# Reshaping a minibinder against a TlpA family reductase

Our target is a TlpA family protein disulfide reductase from a Gemmatimonadota bacterium.

Target sequence: MAAVLALATAPLAGQQVGSTATPITVTDLNGAEVRLDARAAGKPMLLEFWATWCEVCEALMPTVRAAHARFGQQVDFVGINVTVNESKARVARWVEREKPPYRVMYDARGVAVRAFEAPATSYVVIIDAAGVIRYTGIGEDQDLQAQLSKVVAR

Starting binder: GPPPISFMELVLKYLEAVERHGLPESPDDEEFYAGFTELERDFLRSAPPRSPYASYDEFLAARQ

Here is the predicted structure of the unmutated complex.
């Protein structure tokens, strides 16, 4: 994404820091519709795009768990399963076993992937209580507690 | 030729195929994968049960 900053004259998409996150409706593992709208909730949100087969996501998990232990009451943690190569049932069994710290959405229609232009699994988006994207990142070496402390103080 | 599609585009392409055909029964489901290039299929085959690649773009870069 650094290359976009070098070339951009002013293109904005829903994934760029400083832009407003478009509210979306996604589906959880039970088929229930869930509205993801940090501004309407008045509460910051952390989204992670992930898959059960993603080694980088597995390596990031201890960081997500630590961030959730500290900020889980102040921040809505949402895991967007990208649904590639795994059924809802396989994902549900994984969730029962691994008990990830976030609410799991099964994005079978690609609503979240499209809205946030997710470039990879392990992609994290942090949205403040005003609905503004304050952080995006990829990889196992993301300092999520530092990033979340910035948005809960605001 | 045109550049490879992005990870997001591959995810959306996969999901469109699921809508049209249902979940694939195997990596060799020719009806499901008919619209995918060999590189796209190779990436999709590499994912389960574990993949070191977080994206299709990363997978392609590693093959150079």
């Amino acid at each position: 994404m650094a290359a976009v900053l070098a070339l951009a004259t002013a293109p904005l998409a829903g994934q760029q820091v400083g832009s407003t996150a478009t509210p979306i409706t996604v589906t959880d593992l039970n088929g229930a519709e869930v509205r993801l709208d940090a501004r309407a909730a008045g509460k910051p949100m952390l989204l992670e795009f992930w898959a059960t087969w993603c080694e980088v996501c597995e390596a990031l998990m201890p960081t997500v768990r630590a961030a959730h232990a500290r900020f889980g009451q102040q921040v809505d943690f949402v895991g967007i399963n990208v649904t590639v190569n795994e059924s809802k049932a396989r994902v549900a069994r994984w969730v029962e076993r691994e008990k990830p710290p976030y609410r799991v959405m099964y994005d079978a229609r690609g609503v979240a992937v499209r809205a946030f232009e997710a470039p990879a699994t392990s992609y994290v988006v942090i949205i403040d209580a005003a609905g503004v994207i304050r952080y995006t990142g990829i990889g196992e070496d993301q300092d999520l507690q530092a990033q979340l402390s910035k948005v809960v103080a605001r | 030729g045109p550049p490879p599609i992005s990870f997001m585009e591959l995810v959306l392409k996969y999901l469109e195929a699921v809508e049209r055909h249902g979940l694939p029964e195997s990596p060799d489901d020719e009806e499901f994968y008919a619209g995918f290039t060999e590189l796209e299929r190779d990436f999709l085959r590499s994912a389960p049960p574990r993949s070191p690649y977080a994206s299709y773009d990363e997978f392609l870069a590693a093959r150079q």

The structures and outcomes we discuss are a model's predictions, plausible but untested by experiment.

## Round 1: Arg50 to tyrosine, Ser51 to arginine

We begin in a binder loop, with tyrosine in place of Arg50 and arginine in place of Ser51. The pair comes out behind in the prediction. In the parent, our best design so far, Arg50 forms salt bridges with target Glu55 and Glu58, while Ser51 makes backbone hydrogen bonds with target Trp53 and Glu55. The variant has no reliable placement, perhaps from lost charge pairing, perhaps from crowding.

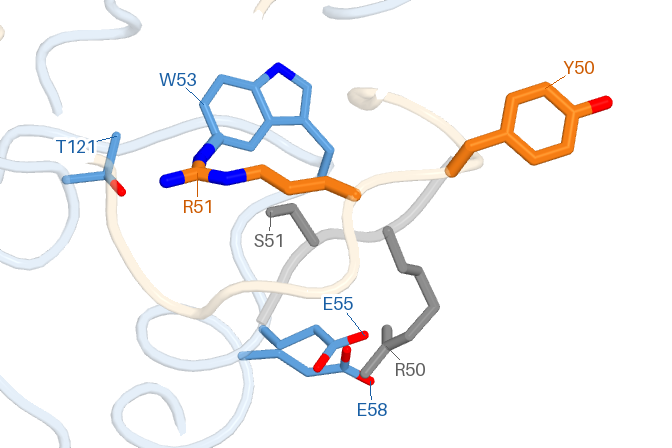
Tyr50 and Arg51 near target Trp53, Glu55 and Glu58, with old side chains gray, new ones orange and the target blue. Dashes in these pictures mark polar contacts in a single prediction; only those that persist from model to model count as bonds in the text.

## Round 2: Met8 to alanine

With alanine in place of Met8, in the binder's first helix, the design comes out ahead. Methionine touches target Val113 and Glu117; alanine keeps only Glu117, but binder Phe7 now reaches target Thr121. A smaller side chain may let the helix settle better. This becomes the parent.

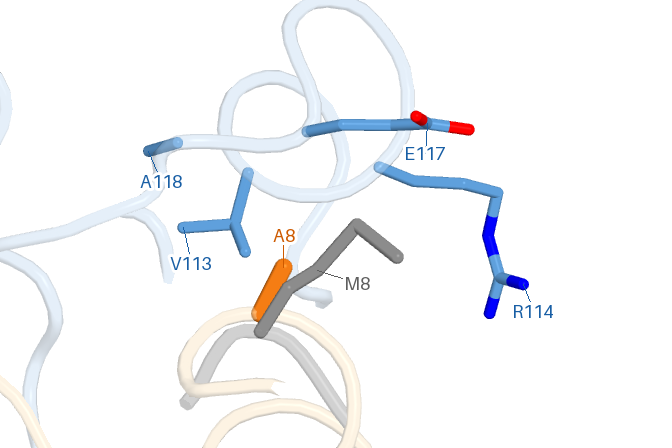
Alanine in place of Met8, near target Val113 and Glu117.

## Round 3: Phe7 to leucine, Tyr53 to methionine

Leucine in place of Phe7, with methionine in place of binder Tyr53, falls far behind. The parent's Phe7 lies against target Pro119, Ala120 and Thr121, whereas Tyr53 only grazes target Trp53. The model cannot place the variant with confidence. Flat rings suit proline surfaces, so I suspect position 7, though either mutation could be responsible.

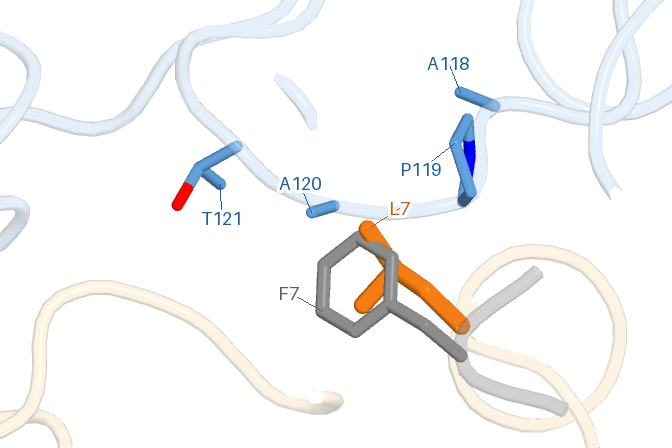
Leucine in place of Phe7, with target Pro119, Ala120 and Thr121.

## Round 4: Leu44 to glutamate, Ala54 to leucine

Next come glutamate in place of Leu44 and leucine in place of Ala54, and the prediction puts them well behind. Leu44, in the binder's third helix, hydrogen-bonds through its backbone to target Asn85. Ala54, in the loop, touches target Val56 and hydrogen-bonds to target Thr121. No dependable arrangement emerges, possibly because leucine crowds that close backbone approach.

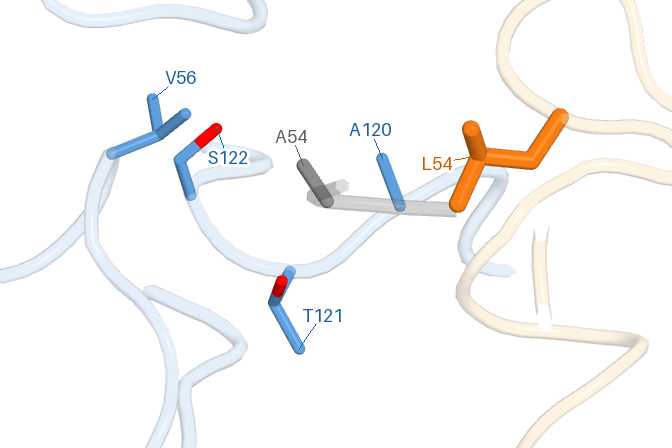
Leucine in place of Ala54, overlaid on the parent's pose near target Val56 and Thr121.

## Round 5: Tyr14 to histidine, Leu44 to threonine

Histidine in place of Tyr14 and threonine in place of Leu44 leave the design far behind. On the first helix, histidine still touches target Val84 but loses tyrosine's hydrogen bond to the backbone of target Asn85, probably for lack of reach. Thr44 keeps its backbone bond. Farther away, binder Ala54 loses its bonds to target Thr121, so the disturbance spreads.

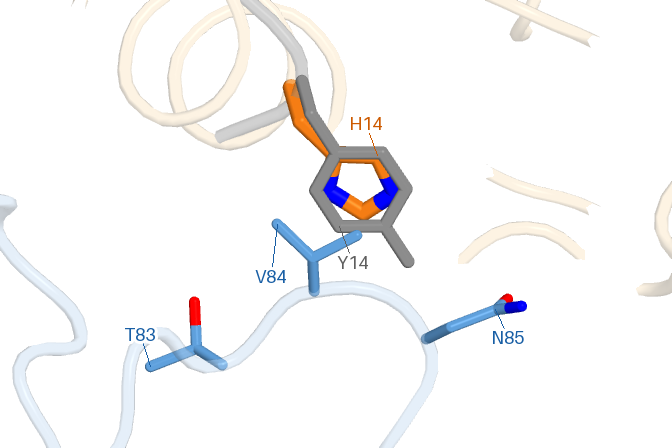
Histidine in place of Tyr14, beside target Val84 and Asn85.

## Round 6: Val11 to lysine, Ser51 to histidine

Take lysine in place of Val11 and histidine in place of Ser51. This variant trails by a wide margin. The parent's Val11 nestles against target Val84 and Val113, a greasy spot where burying a charge should be costly. Histidine also adds bulk where the binder loop meets target Trp53. With the variant's placement uncertain, both explanations remain guesses.

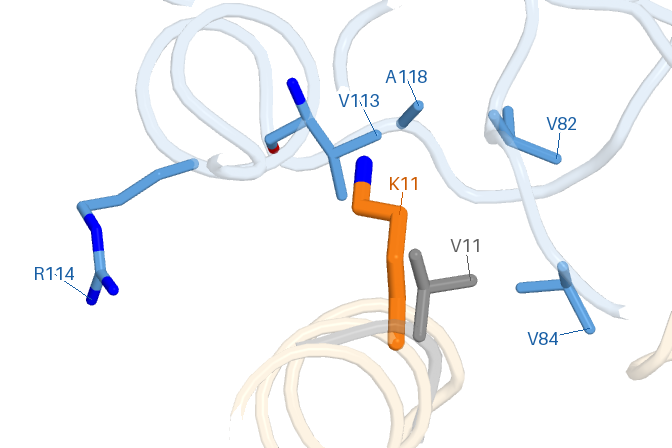
Lysine in place of Val11, overlaid on the parent's pose near target Val84 and Val113.

## Round 7: Leu44 to proline, Arg50 to histidine

Proline in place of Leu44, together with histidine in place of Arg50, comes out far behind. Again, the model finds no convincing complex. Proline may distort the helix that bonds to target Asn85, and histidine, short and mostly neutral, is a poor substitute for arginine beside target Glu55 and Glu58.

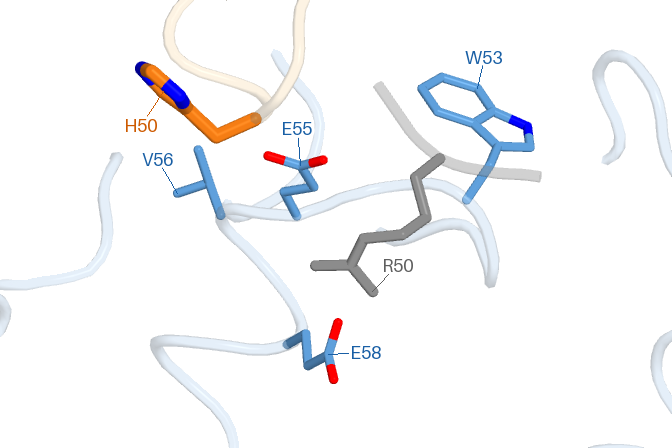
Histidine in place of Arg50, overlaid on the parent's pose near target Glu55 and Glu58.

## Round 8: Phe7 to tryptophan, Ala8 to aspartate

With tryptophan in place of Phe7 and aspartate in place of Ala8, the design lands a long way behind. Notice that tryptophan touches more of the target, adding Val82 and Ala118. Yet binder Ser51 and Ala54 lose backbone bonds to target Glu55 and Thr121, respectively. The larger ring may displace the loop, and Asp8 brings a negative charge against target Glu117.

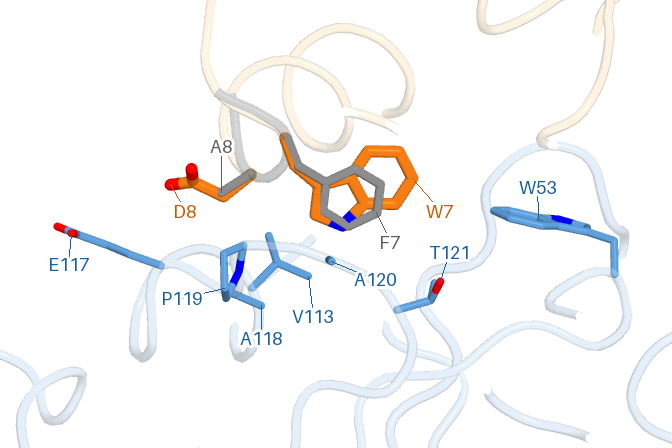
Trp7 and Asp8, with target Glu117, Ala118, Pro119, Ala120 and Thr121.

## Round 9: Leu12 to glycine, Pro49 to lysine

Here we have glycine in place of Leu12 and lysine in place of Pro49, and they finish far behind. Leu12 covers target Gly110, Val113 and Arg114, and glycine gives all that up. In the loop, proline only brushes target Trp53, and lysine finds no lasting partner. Both mutations may also loosen the binder's backbone.

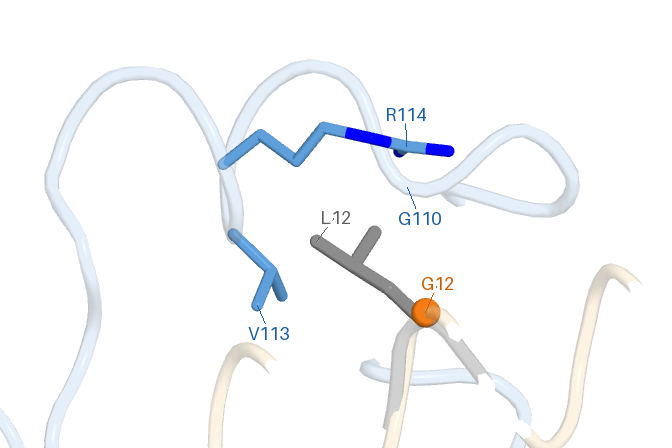
Glycine in place of Leu12, opposite target Gly110, Val113 and Arg114.

## Round 10: Leu12 to valine, Tyr14 to arginine

Valine in place of Leu12 and arginine in place of Tyr14 come out behind. The shorter valine reaches only target Arg114. Arginine stays against target Val84, but its hydrogen bond goes to the backbone of target Thr83 instead of Asn85. Binder Arg50 and Ser51 also lose polar links to target Glu55, suggesting a shifted fit.

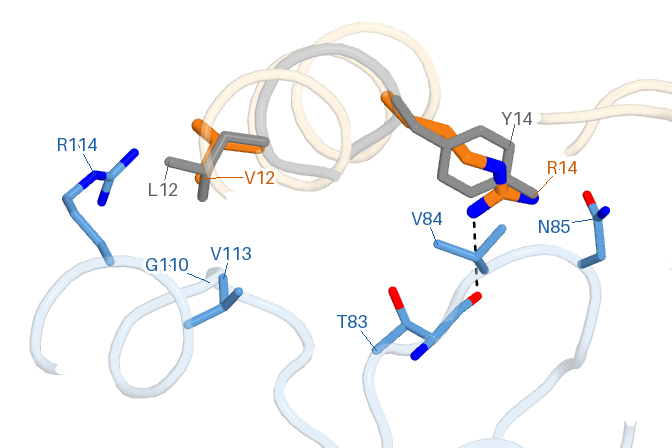
Val12 and Arg14, with target Thr83, Val84, Asn85 and Arg114.

## Round 11: Ala47 to isoleucine, Pro48 to threonine

Where the third helix ends, isoleucine in place of Ala47 and threonine in place of Pro48 put the design far ahead. Isoleucine keeps alanine's contact with target Trp53 and extends to target Asn85. Threonine hydrogen-bonds to that asparagine, which proline merely touches. Fuller packing and a polar partner could both help, and we carry both mutations forward.

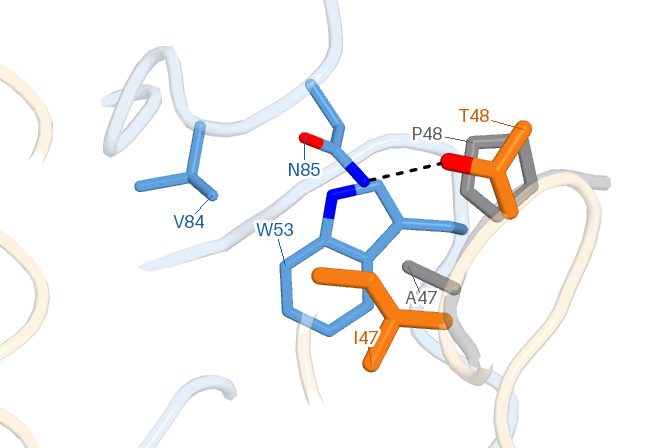
Ile47 and Thr48 beside target Trp53 and Asn85.

## Round 12: Leu15 to methionine, Leu44 to valine

Methionine in place of Leu15, with valine in place of Leu44, slips behind the new parent. From the first helix, methionine spreads beyond target Ala108 to Thr83 and Gly110. Val44, however, loses the backbone bond to target Asn85 and scarcely meets it. The extra contact apparently does not compensate.

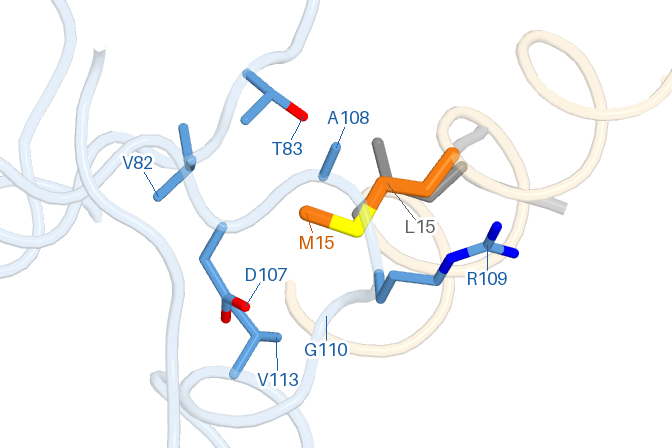
Methionine in place of Leu15, near target Thr83, Ala108 and Gly110.

## Round 13: Ile47 to methionine, Ala54 to leucine

The prediction places methionine in place of Ile47, plus leucine in place of Ala54, behind the parent. Met47 keeps target Trp53 but trades Asn85 for Val84, and binder Thr48 loses its hydrogen bond. Leu54 still touches target Val56 but no longer bonds to target Thr121. That fits our suspicion that position 54 has little room.

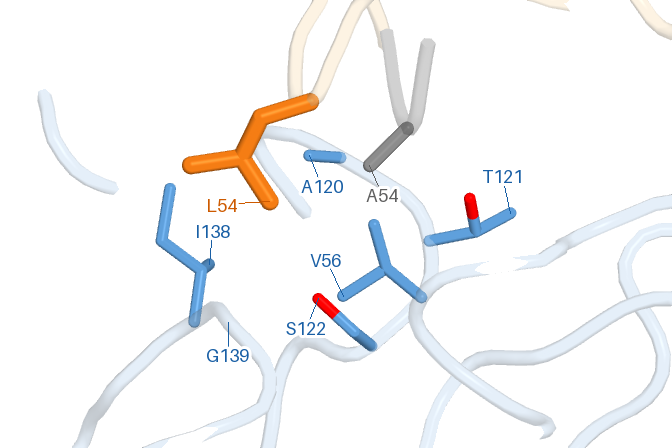
Leucine in place of Ala54, near target Val56 and Thr121.

## Round 14: Leu12 to aspartate

Aspartate in place of Leu12, on its own, comes out far behind. It forms a salt bridge with target Arg114 but abandons leucine's packing against target Gly110, Val113 and Arg114. Because the mutation stands alone, the lesson is clearer: nonpolar coverage seems worth more here than a charge pair.

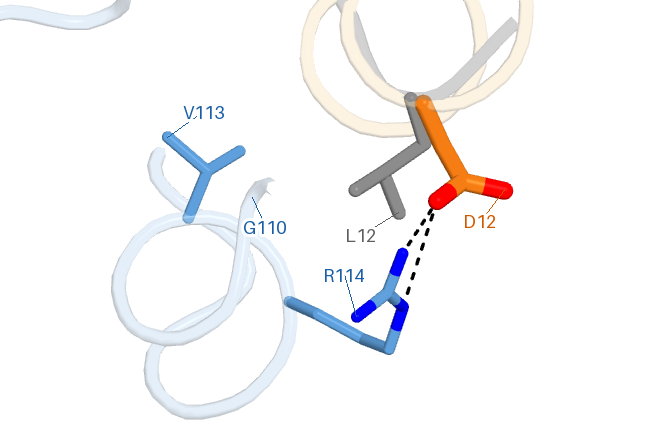
Aspartate in place of Leu12, with target Gly110, Val113 and Arg114.

## Round 15: Ile47 to leucine

Leucine in place of Ile47 comes out about level. It keeps the contact with target Trp53 and drops the one with target Asn85, which suggests that the latter matters little at this position. The parent keeps its isoleucine.

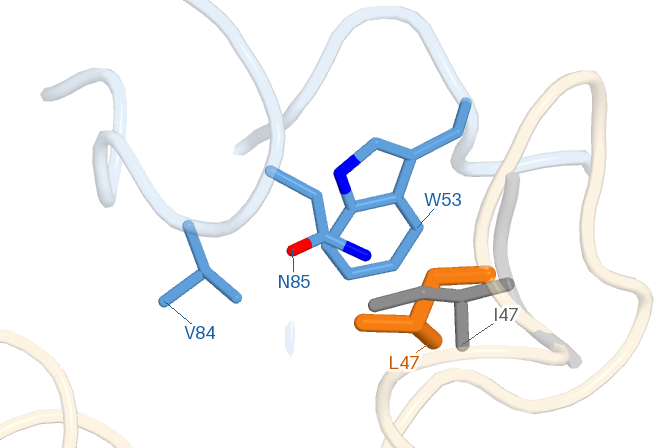
Leucine in place of Ile47, near target Trp53 and Asn85.

## Round 16: Phe7 to tyrosine, Tyr14 to phenylalanine

Tyrosine in place of Phe7 and phenylalanine in place of Tyr14 drop the design far behind. Only hydroxyl groups change, yet the model loses confidence in the complex. One might be unwelcome in the snug site by target Pro119 and Ala120; removing the other forfeits Tyr14's hydrogen bond to target Asn85.

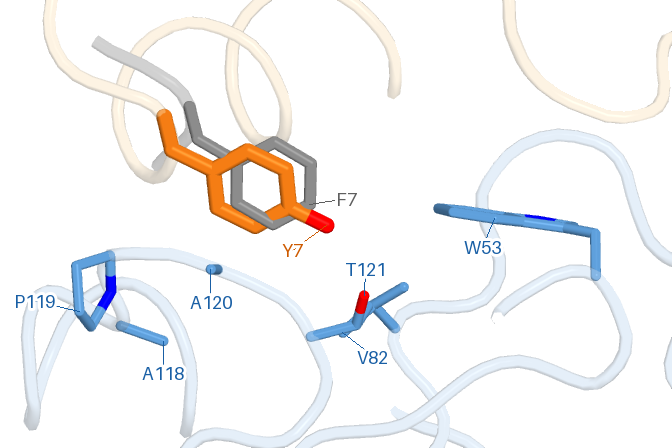
Tyrosine in place of Phe7, with target Pro119, Ala120 and Thr121.

## Round 17: Asp57 to glutamate, Glu58 to alanine

In the binder's fourth helix, glutamate in place of Asp57 and alanine in place of Glu58 come out ahead. Neither original residue holds a steady contact with the target. Glu57 just grazes target Pro119, and Ala58 stays clear. The contacts do not explain the gain, though both new residues generally favor helices. The pair joins the parent.

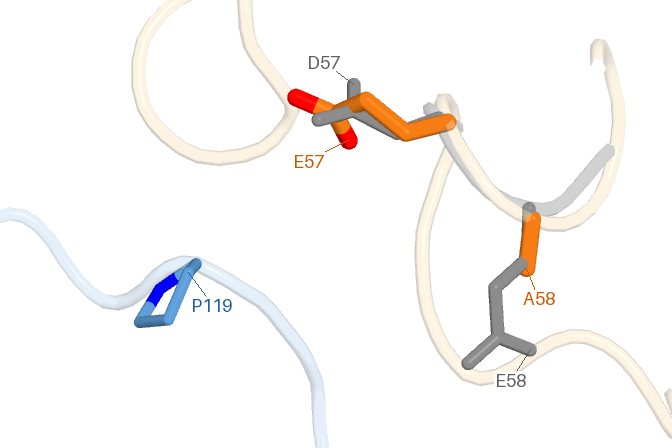
Binder Glu57 and Ala58, with target Pro119.

## Round 18: Leu12 to tyrosine, Leu44 to phenylalanine

With tyrosine in place of Leu12 and phenylalanine in place of Leu44, the variant ends up behind. Tyr12 retains target Val113 and Arg114 but loses Gly110. Phe44 keeps its backbone bond and adds target Val84, while binder Leu23 picks up target Ser87. The rings may fit less neatly than the leucines, although the contacts give no clear cause.

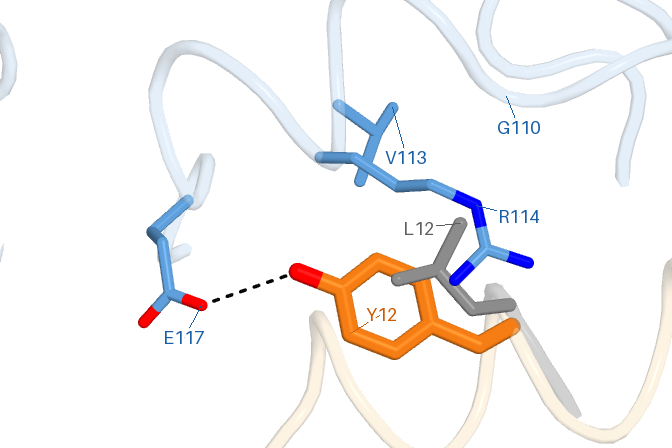
Tyrosine in place of Leu12, near target Gly110, Val113 and Arg114.

## What this target wants

The best design is the one from round 17, carrying Ala8, Ile47, Thr48, Glu57 and Ala58. It comes out far ahead of the start in the prediction, with a confidently modelled interface.

Final binder: GPPPISFAELVLKYLEAVERHGLPESPDDEEFYAGFTELERDFLRSITPRSPYASYEAFLAARQ

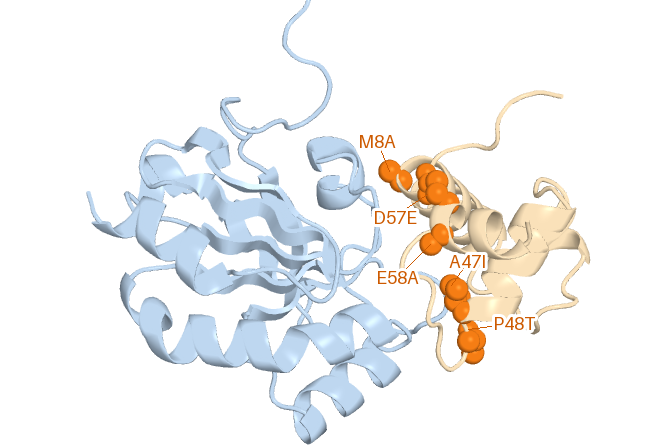
The final complex, with the target pale blue, the binder pale orange and side chains that differ from the start as orange spheres.

Along the binder's first helix, the predictions favor well-fitted nonpolar side chains: Phe7 against target Pro119 through Thr121, a small Ala8 beside target Glu117, Val11 against target Val84 and Val113, and Leu12 across target Gly110, Val113 and Arg114. Target Asn85 is best served by hydrogen bonds from binder Tyr14, Thr48 and the backbone of Leu44, with isoleucine or leucine at position 47 covering target Trp53.

In the binder loop, they favor a positive Arg50 facing the target's glutamates, and small residues at 51 and 54, whose backbones bond to target Trp53, Glu55 and Thr121. Since most mutations come in pairs, many of these preferences are inferences.

The predictions argue against charge on the nonpolar face, especially at position 12, against bulk in that close-fitting loop, and against extra contacts that come at the expense of backbone hydrogen bonds.